Designing a minibinder against a Bacteroides DUF2019 domain

The surface this binder covers is almost entirely helical, with aromatic and aliphatic side chains lying among polar residues and several lysines. It belongs to a DUF2019 domain-containing protein from Bacteroides, and the partner is a 92-residue helical minibinder.

Target sequence: METLEKIKVDFEKFAIEQSCAFAEGEGKKTNRFHKKIQLLHKQAKELDCINVFESFLDNKNENVMLWASIFCLEISPKLAWKNLVNLSHSSEPIISLSAKATLDSLRKGR

Starting binder: SDEIIDEIVEFILEALKKKNGFDADLIAEIIKYIAYSEAILLGGDALYSDEIEKRLVKAAKKVVEKAEDDDEEEAEKELRELLKEIKKFLKK

Predicted complex (target, then binder):
């Protein structure tokens, strides 16, 4: 069973694989893992268990940390914000631009 | 401000100039990456449908075609218009 554990295992795996596919320039493969991550997020929302992603807020992989921080903005706002600020300085443009865009949206939403 | 849009445009246009650079699928994915976080922040179920993804890829193909024709001004124009349309869509 262990649906929540499967969500956690799959999330980390798909986020790592997405970053690898992106680094290889594999657009369709990158998008496929993005869709899988999106589905896990939707599933966690439907089960009211977004908190399963909190354990990844200190993950060493920047793409895992990025998605976990975005998903946890409502339940862990201070840590998620801190992570996004740090990620906005990443040497990986897709990570830094995604973090910057998220922060820009947050500031404009005040 | 529009500083983030300028950075996104610069990143995509520079990547298009390189051998083994970005194709239309990767450009569409980059835009989804960025827009997905904004969709979540707006609190909607504005995750992309298959129809929107097809429109993104189609628009990204126009950007690639202009860049391949060495029409960098038109490629930038198409890309900026695509990014503006995405932002408008997410605000609805």

All structures and binding changes here are computed, and none has been checked by measurement. Each step mutates the parent, meaning the best binder so far, and is compared with it.

Step 1. Following Ile34Asn and Glu38His, both in helix 2, the target is predicted to be bound worse than by the parent. Binder residue 34 gives up hydrophobic contact with target Leu97, instead touching Ala101 and hydrogen bonding to the Ser98 backbone. The histidine bonds to target Ser105, which the glutamate only grazed. These polar gains may not repay the lost packing, but neither mutation can be blamed alone.

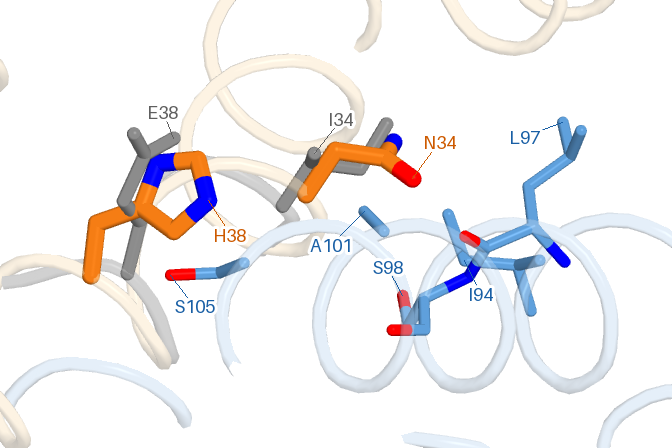
Ile34Asn and Glu38His near target Leu97, Ser98 and Ser105, with old side chains gray, new ones orange and target residues blue. Only one of the repeated predictions is pictured each time, with dashes for its possible hydrogen bonds; a bond that most other predictions lack is treated as absent in the text.

Step 2. With Tyr33Gln in helix 2, the modelled interaction suffers. The tyrosine lies against target Trp67 and Ile94 and hydrogen bonds to Gln18 and Asn63. Glutamine keeps most of these partners but loses Asn63. The ring probably fills this partly hydrophobic site better while holding a polar tip in position.

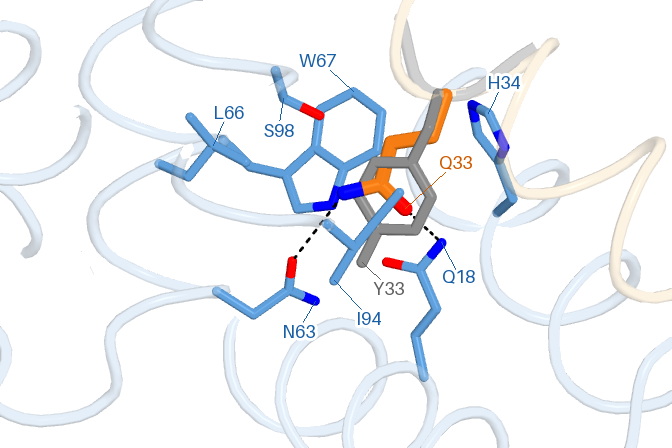
Tyr33Gln with target Gln18, Asn63, Trp67 and Ile94.

Step 3. Binding-wise, the Ile34Val variant is predicted to be about unchanged. Valine preserves the contact with target Leu97 and also touches Ser98, so a slightly smaller hydrophobic residue appears sufficient. The parent keeps its isoleucine.

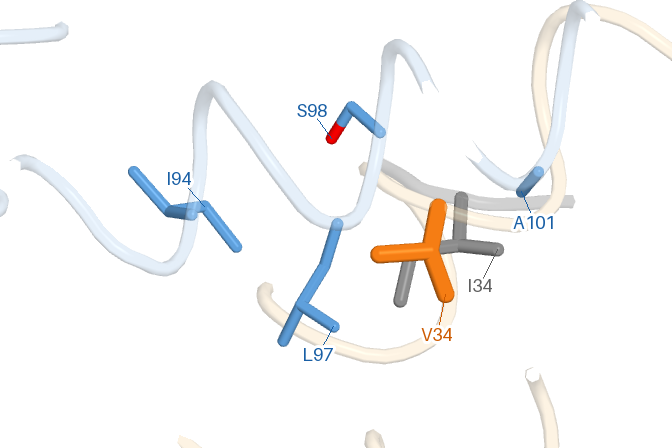
Ile34Val beside target Leu97 and Ser98.

Step 4. With Phe11Ile in helix 1, the binder is expected to underperform the parent by a wide margin. Phenylalanine spans target Pro93 and Leu97, whereas isoleucine reaches only Leu97. Hydrophobicity alone seems insufficient here, and the reach and flat face of a ring probably matter.

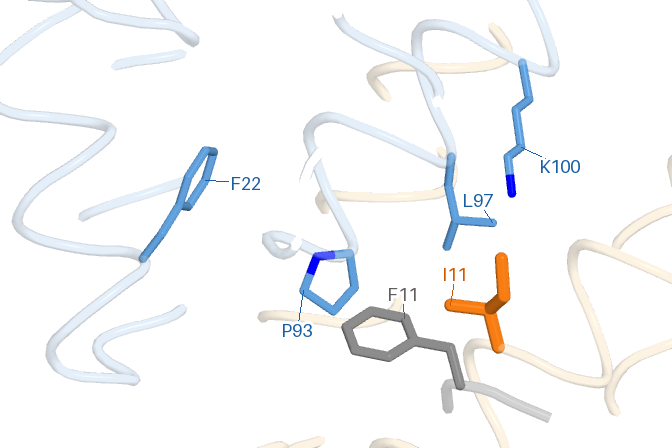
Phe11Ile beside target Pro93 and Leu97.

Step 5. With Glu7Val, also in helix 1, the computed complex seems far more loosely bound. The glutamate's salt bridge to target Lys100 is exchanged for a nonpolar contact with Leu97. That likely leaves the lysine without its countercharge, and valine is also less suited to a helix.

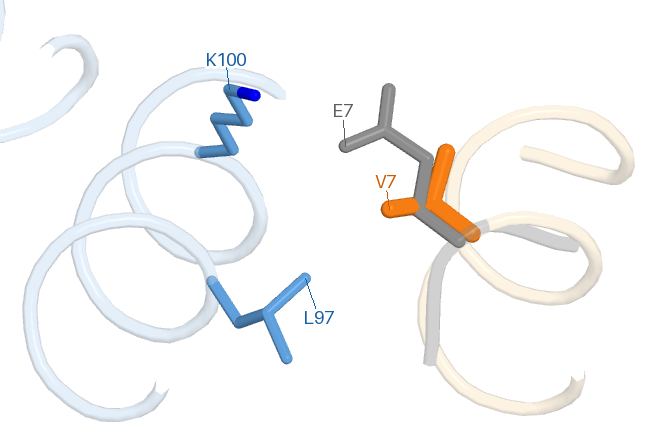
Glu7Val near target Leu97 and Lys100.

Step 6. Following Tyr36Gln in helix 2, the target is predicted to be bound about as well as by the parent. The tyrosine's hydrogen bond to target His41 and its contact with Phe71 disappear. Glutamine stays against Gln38 and Trp67 and hydrogen bonds to Gln38, which may compensate. Tyr36 stays in the parent.

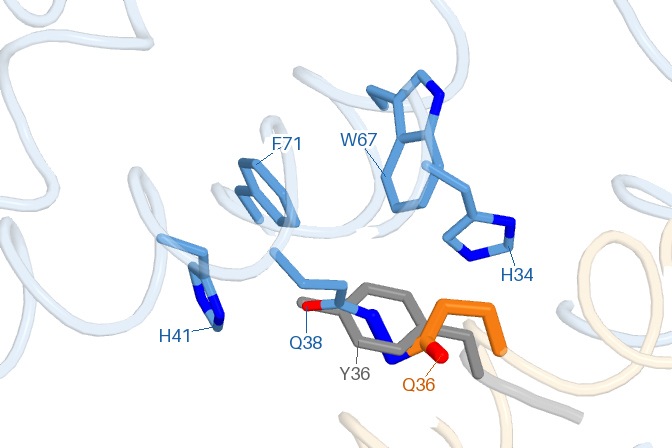
Tyr36Gln among target Gln38, His41, Trp67 and Phe71.

Step 7. With Ser37Met in helix 2, the predicted interaction suffers badly. Serine touches target Ile70 and hydrogen bonds to Thr102. Methionine drops that bond and extends to Leu66 and Trp67 as well as Ile70. Elsewhere, binder Glu29 loses its bond to target Asn31 and Ile30 leaves Phe22, so this long side chain may unsettle the helix's fit in this parent.

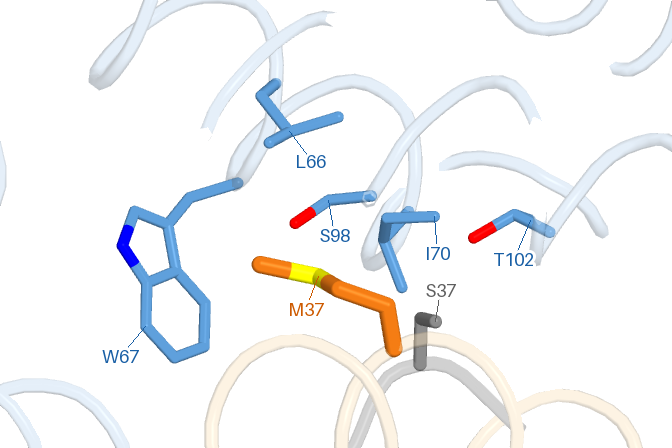
Ser37Met among target Leu66, Trp67, Ile70 and Thr102.

Step 8. The variant carrying Ile4Met in helix 1 and Leu41Phe in helix 2 is computed to be severely impaired in binding. Methionine retains target Lys100 and Ala101 and adds Asp104, while phenylalanine meets the same Leu73 and Leu106 as leucine did. Binder Glu29 and Tyr36 lose hydrogen bonds to target Asn31 and His41, respectively. Crowding is plausible, though the mutations' effects cannot be separated.

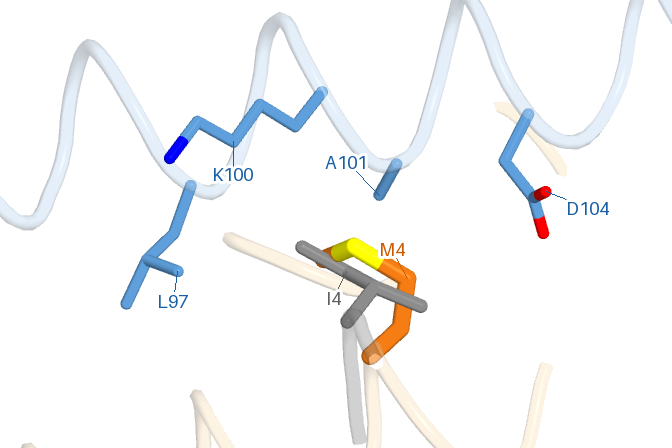
Ile4Met near target Lys100, Ala101 and Asp104.

Step 9. With Leu26Val near the start of helix 2, the binder roughly matches the parent in the prediction. The shorter side chain lets go of target Phe22 and Gly27 and keeps only Gly25. Those contacts apparently contribute little, and the parent is retained.

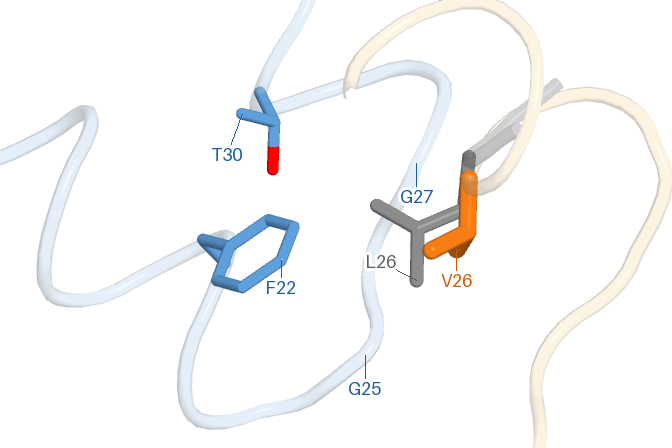
Leu26Val near target Phe22, Gly25 and Gly27.

Step 10. With Tyr33Pro, the modelled complex seems much more loosely bound. Proline touches only target Ser98, giving up the ring's packing and its bonds to Gln18 and Asn63. It also lacks the backbone NH that a helix needs, so it may distort helix 2 besides emptying the site.

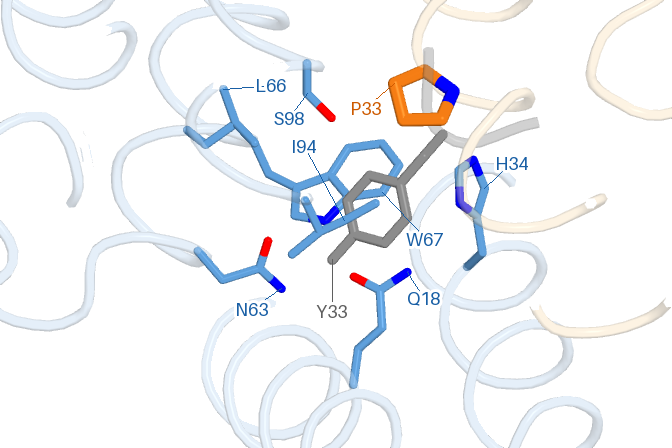
Tyr33Pro with target Gln18, Asn63, Trp67 and Ser98.

Step 11. Following Tyr33Pro together with the loop mutation Tyr48Met, the target is predicted to be bound far worse than by the parent. Proline again reaches only target Ser98, and binder residue 48 merely brushes Gln38 with either side chain. Proline alone already causes a large drop, and the methionine offers no evident rescue.

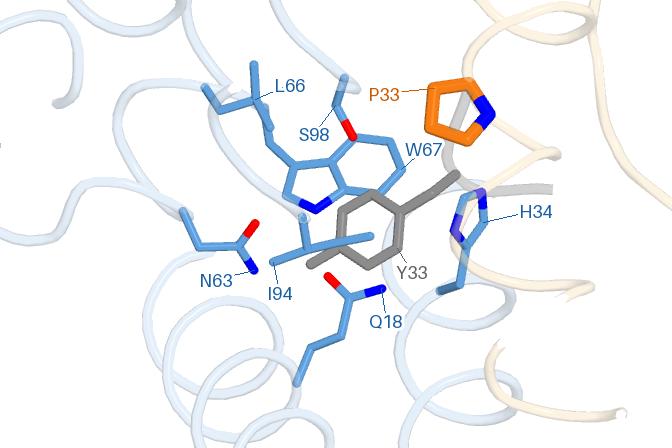
Tyr33Pro from the double mutant, near target Trp67, Ile94 and Ser98.

Step 12. With Leu41Ala, the predicted interaction benefits. Alanine keeps target Leu106 and releases Leu73. Other contacts shift: binder Ile4 gains target Asp104, Tyr33 gains Leu66 and Glu38 gains Ala101, while Tyr36 loses Gln38, His41 and Trp67. A small, helix-friendly residue may let the binder settle more comfortably. This variant becomes the parent.

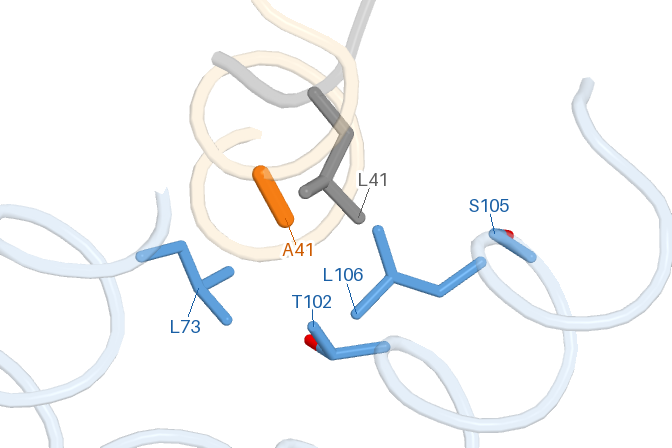
Leu41Ala beside target Leu73 and Leu106.

Step 13. Binding-wise, the Glu38Val variant is essentially unchanged in the model. Either side chain rests against target Ala101, suggesting that the binder's negative charge contributes little here. The mutation is not carried forward.

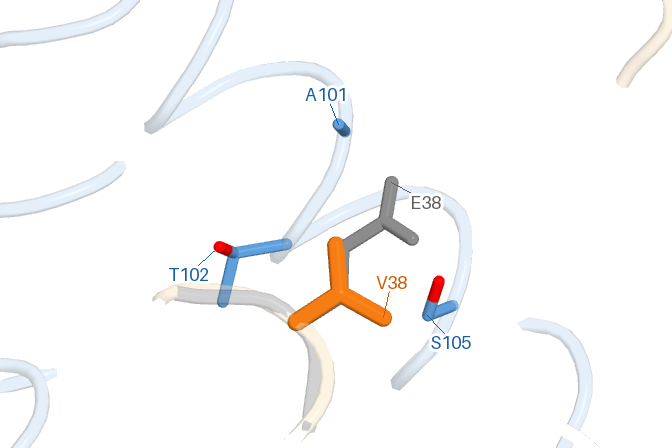
Glu38Val near target Ala101 and Ser105.

Step 14. With Phe11Trp and Ser37Leu in place, the binder is predicted to outperform the parent. Tryptophan keeps target Pro93 and Leu97 and adds Ile94. Ser37 makes only marginal contacts in this parent, whereas leucine nestles against target Leu66, Trp67 and Ile70. Methionine reached those same residues and fared badly, so side-chain shape, the alanine now at 41 or the accompanying tryptophan could account for the difference. Both mutations enter the parent, with no way to divide the credit.

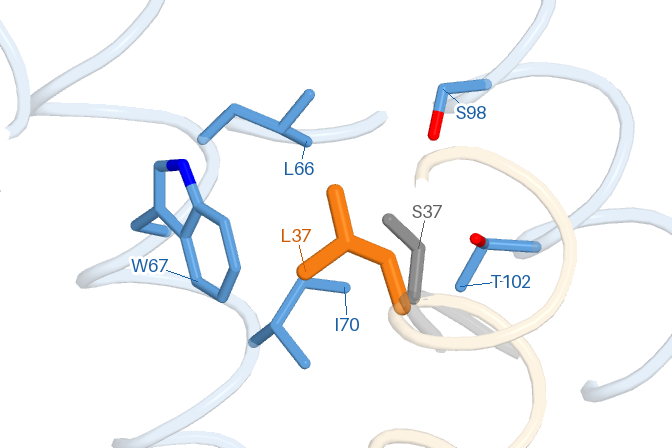
Ser37Leu among target Leu66, Trp67 and Ile70.

Step 15. With Leu37Asp and the helix 3 mutation Asp50Glu, the computed complex seems more loosely bound. Aspartate at 37 keeps target Ile70 and hydrogen bonds to Ser98, but abandons Leu66 and Trp67. Binder residue 50 goes from grazing target Lys35 to having no lasting contact. Putting a charge in a hydrophobic patch is the likelier cost, although it is not tested alone.

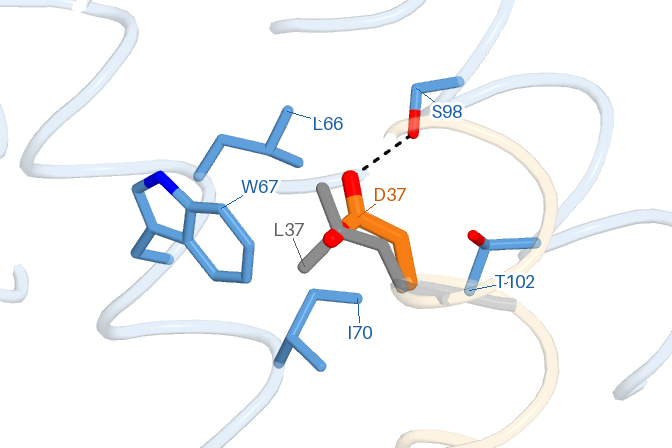
Leu37Asp near target Leu66, Trp67, Ile70 and Ser98.

Step 16. Following Ile4Leu, the target is expected to be bound worse than by the parent. Leucine still touches target Lys100 and Ala101 but misses Asp104. That contact also vanishes harmlessly in step 13, so it is a weak explanation, and isoleucine's shape may simply fit better.

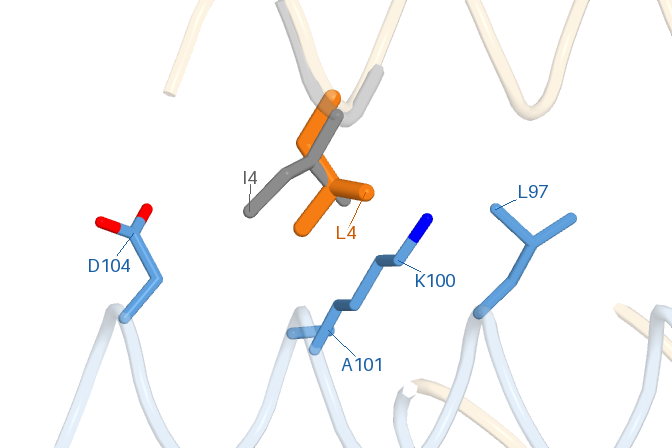
Ile4Leu near target Lys100, Ala101 and Asp104.

Step 17. With Lys32Phe in helix 2, the modelled interaction benefits. Lysine hydrogen bonds to target Asn31 and leans on His34, while phenylalanine only skims His34, so direct contact does not explain the gain. New hydrogen bonds form nearby, from the binder's Asp25 backbone to target Asn31, from Glu29 to Gln18 and from Tyr36 to Gln38. The effect may be indirect, perhaps helped by removing a positive charge near the target's lysines. The mutation is kept.

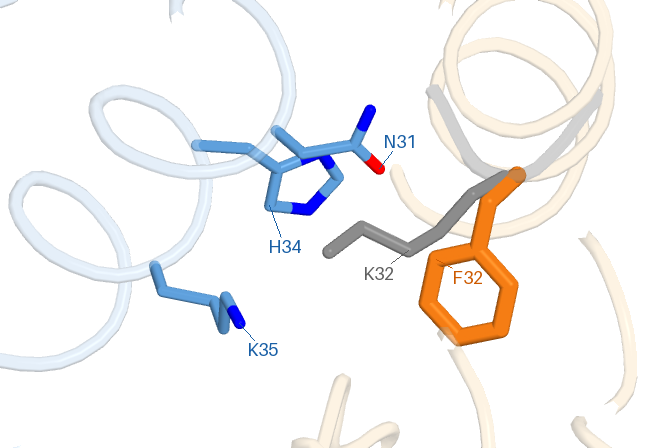
Lys32Phe near target Asn31, His34 and Lys35.

The best design overall carries Phe11Trp, Lys32Phe, Ser37Leu and Leu41Ala. It is predicted to bind far better than the starting binder, and its interface is modelled with confidence.

Final binder: SDEIIDEIVEWILEALKKKNGFDADLIAEIIFYIAYLEAIALGGDALYSDEIEKRLVKAAKKVVEKAEDDDEEEAEKELRELLKEIKKFLKK

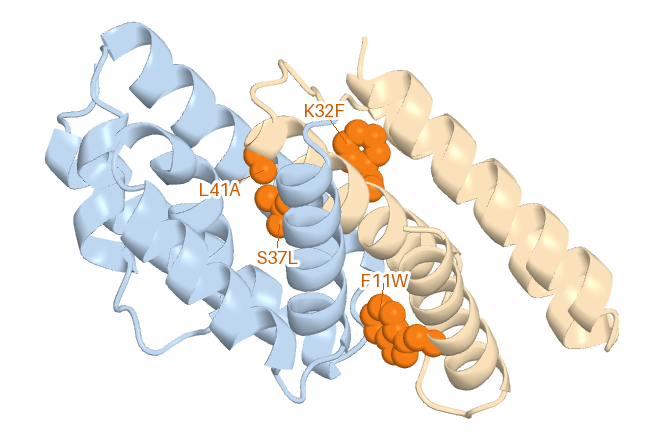
The whole final complex, with the target pale blue, the binder pale orange and side chains that differ from the start as orange spheres.

So what does this target want? On helix 1, the predictions favor isoleucine at binder position 4, glutamate at 7 to pair with target Lys100, and a large aromatic at 11 over Pro93, Ile94 and Leu97. On helix 2, they favor tyrosine at 33, lying against target Trp67 and bonding to Asn63, a hydrophobic residue at 34, and a small residue at 41. Leucine at 37 suits the target's Leu66, Trp67 and Ile70 patch, at least alongside binder Trp11 and Ala41, and phenylalanine is preferred to lysine at 32. Binder positions 26, 36 and 38 tolerate the single substitutions tried.

The predictions argue against losing the ring at binder position 11 or 33, putting proline into helix 2 at 33, and removing the charge at 7. Methionine at 37 does poorly in the starting background. Asparagine at 34, aspartate at 37 and phenylalanine at 41 also deserve caution, though each is seen only with a second mutation.